A nanobody against a gammaproteobacterial alpha/beta hydrolase

Target hydrolase: MEQFLSHLRLQRFALFGHSMGGSIAIEAAGLLGERVTTLLVSEPNLFAGGGEYSRRIAAQSETAFVADGYAGAAGGGALAVGGLFTKLRPWAVWRAASSLIRGSDTPWFTQLCQLRCQKMLIVGERSLPYADSDLVQAQGIPVGIVPHAGHSMAWENPQGLAQLIASHS

Starting nanobody: EVKLVESGGGLVQPGGSLRLSCAASGSLSNFRAIGWYRQTPGKQRDLVADIRSDGSIRYGDSVKGRFTISRDNTKNTVYLQMNSLKPEDTAVYYCYGFDTSNLLYWGQGTQVTVSS

Here is the predicted structure of the unmutated complex.
Amino acid sequence: MEQFLSHLRLQRFALFGHSMGGSIAIEAAGLLGERVTTLLVSEPNLFAGGGEYSRRIAAQSETAFVADGYAGAAGGGALAVGGLFTKLRPWAVWRAASSLIRGSDTPWFTQLCQLRCQKMLIVGERSLPYADSDLVQAQGIPVGIVPHAGHSMAWENPQGLAQLIASHS
Amino acid sequence: EVKLVESGGGLVQPGGSLRLSCAASGSLSNFRAIGWYRQTPGKQRDLVADIRSDGSIRYGDSVKGRFTISRDNTKNTVYLQMNSLKPEDTAVYYCYGFDTSNLLYWGQGTQVTVSS
């Protein structure tokens, strides 16, 4: 992450992360400090334990996943930095999934709440009800809805997602 | 500061009727969707009904034909008329919506209990 940002010479920017990329974006915002003006995360992992998708990835060795398993892992996570969008590398997806299974000393929910930048949780309309949105709203963090979309919102309503990110970043 | 406030819940016998109200603190024209979810103990919230900005209406499968959603734009209020109530309709009913900025709002909920 830092090498990518240094290459782009970004000074202050919005950061977006989807799913496992959301947990990465939360940690990155903590490390980057005041350079991150706005953090938007869509259906991120906020707690350890992961889901069925993360367990399937983590059950493979990193080497096997990088060689073969990544091709079968739909929606492997995504980040956007200052309007630049990038797909996570296979080893980063595997390490994110493995970290979700093991957890961290400070839950991503707590890290999100502690960040001082502007923040938004994004949820697909078809993912409602979404339990983490209740927790996030109780902390004063707004929740934005992508209409006519679920977890795969970049595929199901790319314009709705892009508009929501653009209007709130 | 959009607020959604439910009223009209209560205890009713099977086959009875209730009408729920959800008062919005702002204009209903500011919502892309507004309506109702319900939650039974130990389960996730389920869609009951909503009205969209284009006037289209959705109903949950279990309430079609028995429940009717409507709105009064002059009072900024959405109504849920619940007829032919069954014990399975017992739940906390939540008003919900998302506005033209796509921000999500929930009410605090009102209890409906259908019991003989």

The site centred on the target strand from V143 to V146. The nanobody's CDR3 ran along it, with the backbones of N102 and L104 hydrogen bonded to I145 and V143, and F98 against I145 and E125. R52 and R58 of CDR2 formed salt bridges with E125, while the framework met P129 and D134. Numbering is sequential along each chain, so positions up to 116 here are the nanobody's and higher ones the target's. All structures and outcomes came from computed predictions, and none was measured.

The first variant swapped L to I at position 104, and the modelled interaction became much weaker. L104 had rested on V143 and I145, its backbone bonded to V143 and Q137, but the variant had no reliable pose. Isoleucine branches closer to the backbone, which may have fitted poorly against the strand.

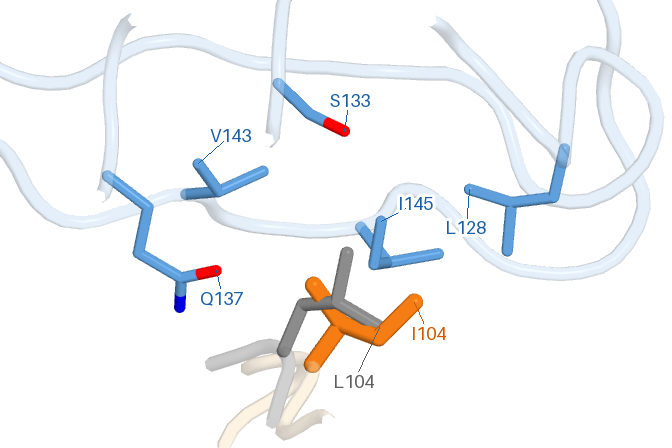
L to I at position 104 near Q137, V143 and I145, with the old side chain gray, the new one orange and target residues blue. Each close-up shows one of several predicted models, with close polar atoms joined by dashes; the text goes by what most predictions agree on, which may be fewer bonds.

Swapping S to T at position 101, N to R at 102 and L to Y at 104 also greatly weakened the modelled interaction. No convincing pose emerged. Both residues that paired with the target strand had grown bulkier, so crowding was plausible.

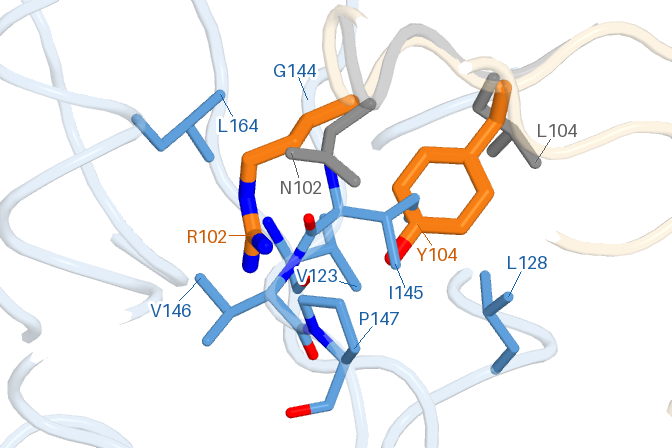
L to Y at 104 and N to R at 102, overlaid on the earlier pose near I145 and L164.

With D to T at position 54, the modelled interaction was essentially unchanged. Neither residue made lasting contact with the target, and the starting design stayed the best so far.

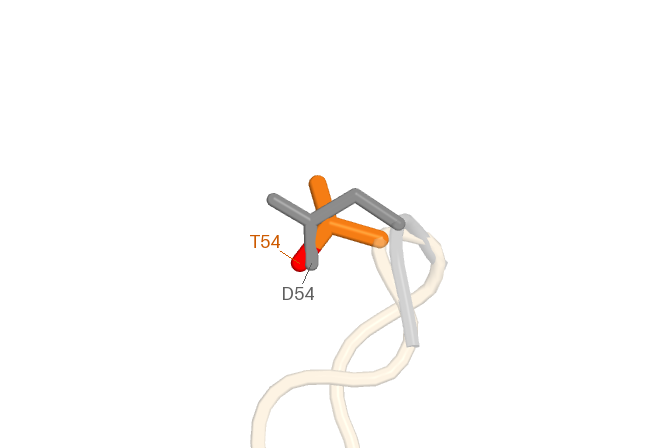
D to T at 54, with no target residue close enough to draw.

Next came R to F at position 58, N to R at 102 and L to S at 103, which made the modelled interaction far weaker. The nanobody could not be placed with confidence. Phenylalanine could not replace the salt bridge to E125, and arginine may have been awkward beside I145, whereas L103 had only grazed the target.

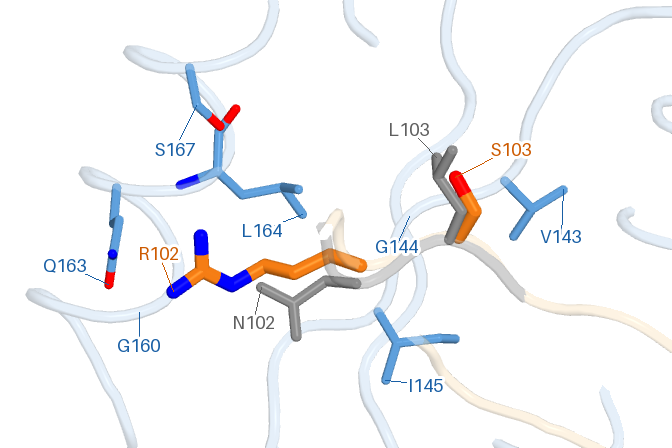
N to R at 102 and L to S at 103, overlaid on the earlier pose near I145, Q163 and L164.

The combination of R to K at position 52, N to S at 102 and L to N at 104 sharply weakened the modelled interaction and left the pose uncertain. Lysine kept the charge that suited E125, but polar asparagine was probably a poor substitute for leucine against V143 and I145.

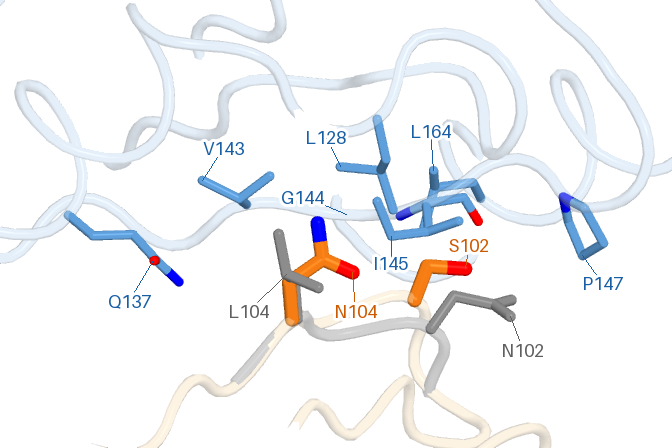
N to S at 102 and L to N at 104, overlaid on the earlier pose near V143 and I145.

When R to Y at position 58 was joined by S to G at 101 and L to Y at 104, the modelled interaction was again much weaker, without a dependable pose. S101 had scarcely reached the target, so the likelier causes were the missing charge opposite E125 and the large ring beside the strand.

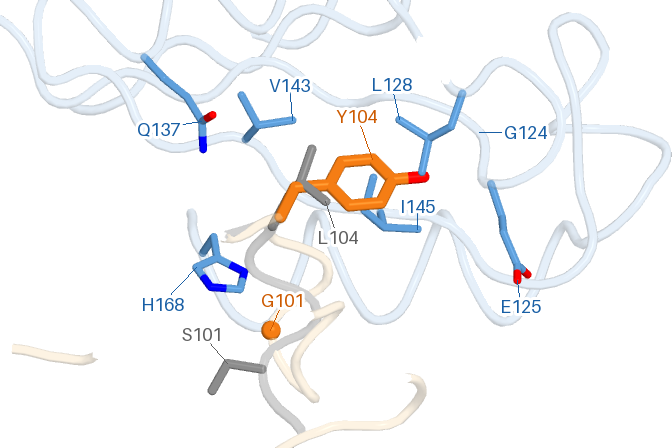
L to Y at 104 and S to G at 101, overlaid on the earlier pose near V143, I145 and H168.

Another variant combined R to Y at position 58, F to Y at 98 and L to A at 104. Its modelled interaction was far weaker, and its placement unresolved. Alanine would have covered little of V143 and I145, though the lost salt bridge or the new hydroxyl at 98 could also have mattered.

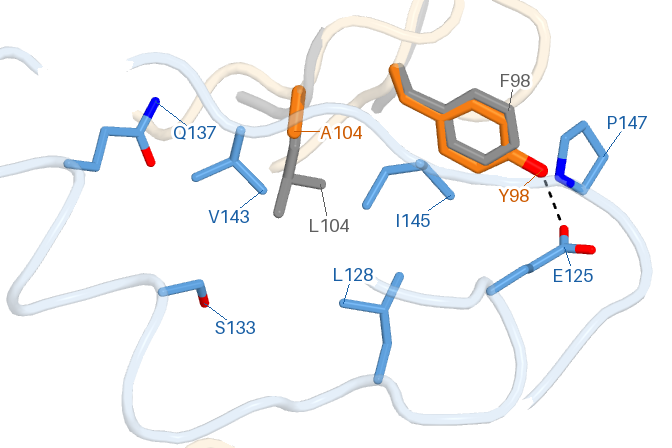
L to A at 104 and F to Y at 98 near E125, V143 and I145.

Swapping R to A at position 32, R to Y at 52 and N to Q at 102 made the modelled interaction stronger. Y52 traded the salt bridge for a hydrogen bond to E125 and laid its ring against E125 and H148. Q102 kept the backbone pairing with I145, while its longer side chain bonded to the backbones of I145 and G160 and leaned on L164. F98 also reached P147, and position 32 remained out of contact. The broader interface probably helped, though no swap was isolated. This became the best design so far.

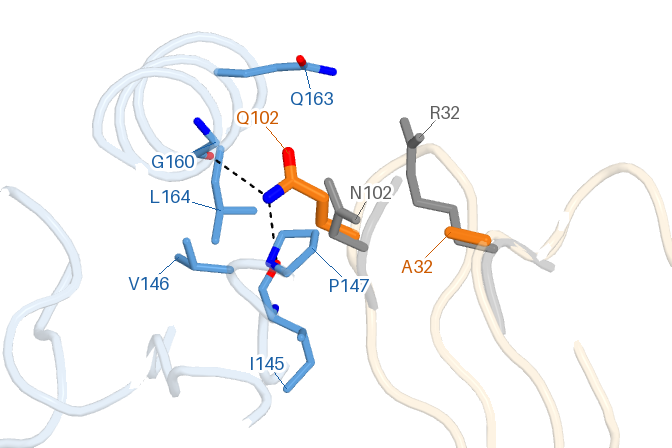
N to Q at 102 and R to A at 32, with target residues I145, G160 and L164.

On that background, Y to Q at position 52, F to N at 98 and Q to L at 102 left the modelled interaction much weaker. No trustworthy pose remained. Two rings that had covered E125, I145, P147 and H148 were gone, along with the amide at 102.

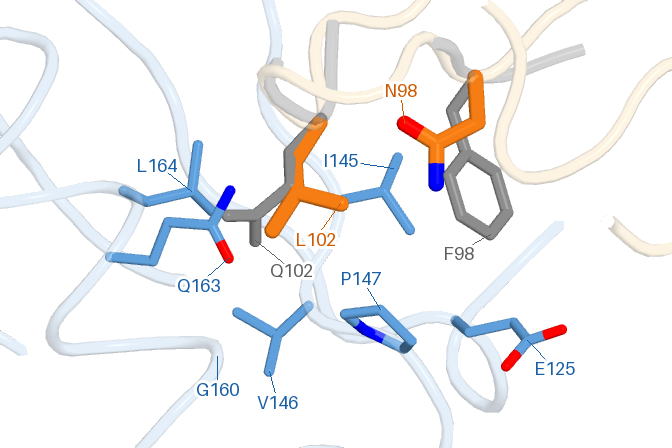
Q to L at 102 and F to N at 98 near E125, I145, P147 and L164.

Y to R at position 52, D to N at 99 and Q to L at 102 together left the modelled interaction about the same. R52 restored its salt bridge, and position 99 stayed off the target. L102 lost the side-chain hydrogen bonds but kept the backbone pairing and nestled against P147, Q163 and L164, while T100 gained a backbone bond to Q163. Leucine was thus tolerable here, which pointed to the swaps at 52 and 98 in the previous variant. None of these changes was kept.

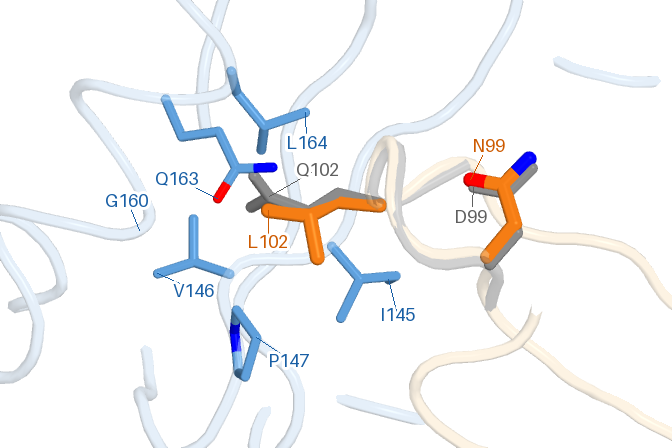
Q to L at 102 and D to N at 99 near P147, Q163 and L164.

With N to G at position 30, A to S at 33 and S to K at 53, the modelled interaction grew stronger. S33 just brushed E125 and framework Q44 came against P129, but positions 30 and 53 made no steady contact, so the contacts explained little of the gain. All three swaps were carried into the new best design so far.

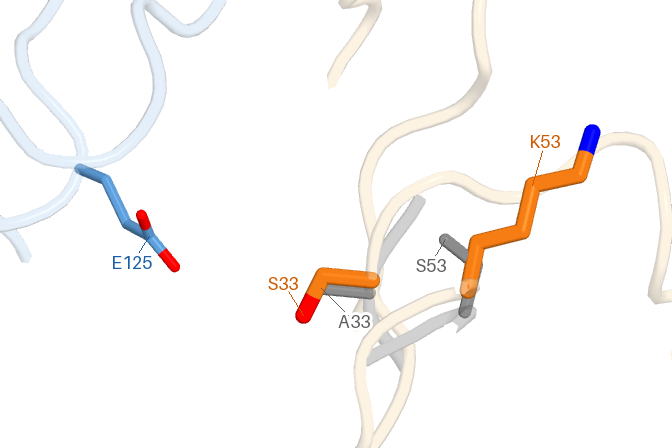
A to S at 33 and S to K at 53, with target residue E125.

The swaps F to N at position 98, Q to I at 102 and L to I at 103 weakened the modelled interaction greatly, and no firm pose was found. By now Q102 also bonded to the backbone of L164, and L103 rested on H168. Both contacts were put at risk, and asparagine again seemed a poor stand-in for the ring at 98.

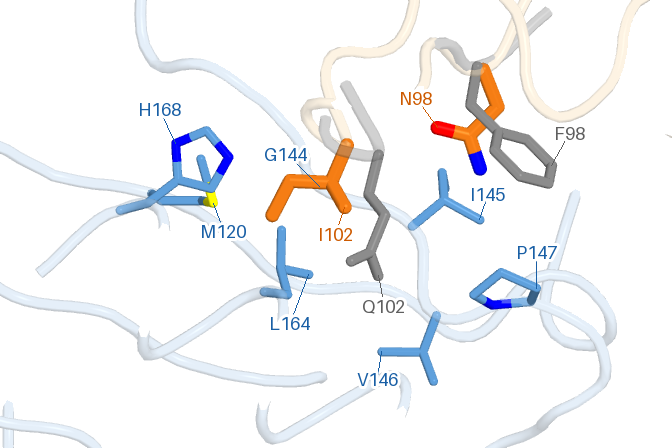
Q to I at 102 and F to N at 98, overlaid on the earlier pose near I145, P147 and L164.

A variant with Y to R at position 96, F to I at 98 and S to H at 101 had a much weaker modelled interaction. I98 still touched I145 but no longer E125 or P147, and Y52 lost H148. H101 kept the backbone bond that S101 made to H168, and position 96 was marginal before and after. The shrunken packing around 98 was the most plausible cause.

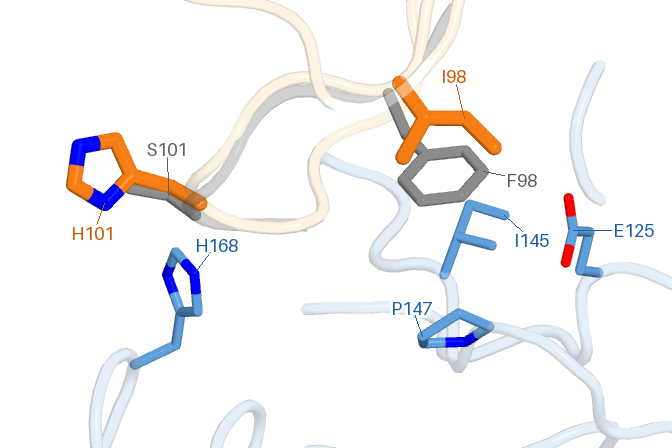
F to I at 98 and S to H at 101 near E125, I145, P147 and H168.

S to L at position 29 made no real difference to the modelled interaction. This CDR1 position had no stable target contact with either side chain, and serine was retained.

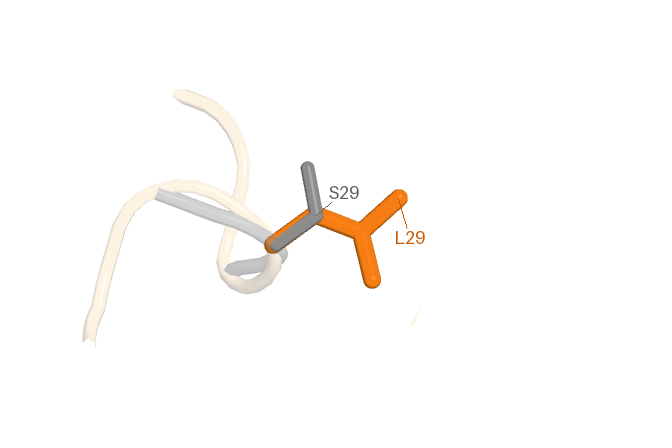
S to L at 29, with no target residue within drawing range.

F to W at position 31 strengthened the modelled interaction. Neither ring held a contact with the target, so the interface gave no explanation, although tryptophan might have steadied CDR1. This became the best design so far.

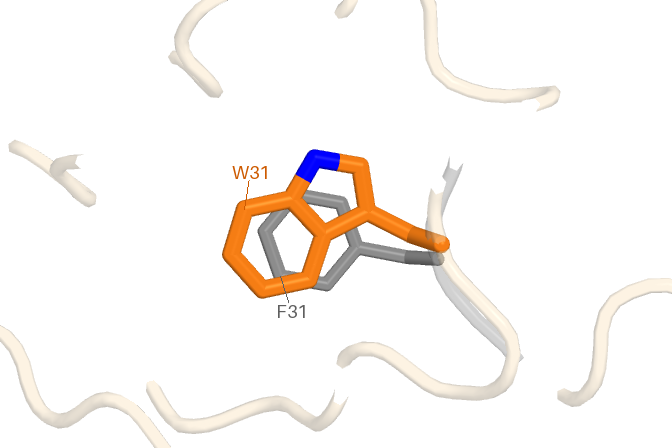
F to W at 31, with no target residue near enough to show.

Swapping Y to S at position 52, S to D at 101 and L to S at 104 made the modelled interaction far weaker. S52 lost E125 and H148, and D101 lost the bond to H168. S104 kept its backbone bonds and its contact with I145, and added a hydrogen bond to the V143 backbone, but no longer packed against that residue. Q44 left P129, and Q102 lost its bond to L164. New contacts from Y37 to P129, Y96 to L128 and W106 to Q137 evidently did not compensate.

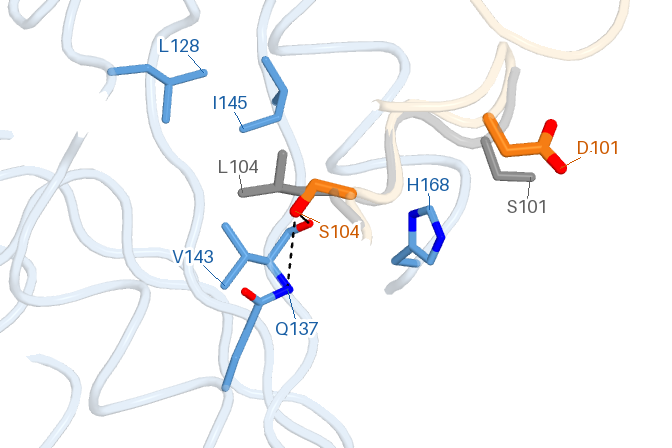
L to S at 104 and S to D at 101 near Q137, V143, I145 and H168.

The best design overall was the one that introduced W31, and it also carried G30, A32, S33, Y52, K53 and Q102. Its interface was confidently predicted, and its modelled interaction was far stronger than at the start.

Final nanobody: EVKLVESGGGLVQPGGSLRLSCAASGSLSGWASIGWYRQTPGKQRDLVADIYKDGSIRYGDSVKGRFTISRDNTKNTVYLQMNSLKPEDTAVYYCYGFDTSQLLYWGQGTQVTVSS

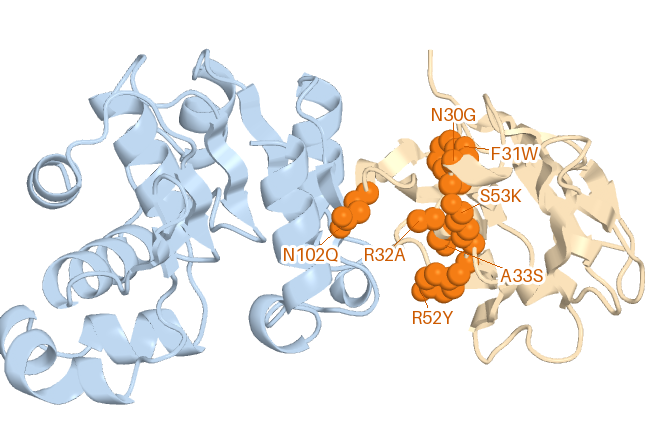
The final complex, with the target pale blue, the nanobody pale orange and side chains that differ from the start as orange spheres.

For this target, the predictions favored a CDR3 paired backbone to backbone with V143 and I145, with leucine at 104 and phenylalanine at 98 covering the hydrophobic surface there. Position 102 suited glutamine, which reached G160 and L164, though leucine was tolerated in one combination. Opposite E125, they favored arginine at 58 and, at 52, a side chain able to engage the carboxylate, either arginine or a tyrosine that also covered H148. S101 and L103 added contacts at H168, and tryptophan at 31 helped without any steady contact. They argued against replacing L104, F98 or R58 and against arginine at 102, although of these only isoleucine at 104 was tested alone.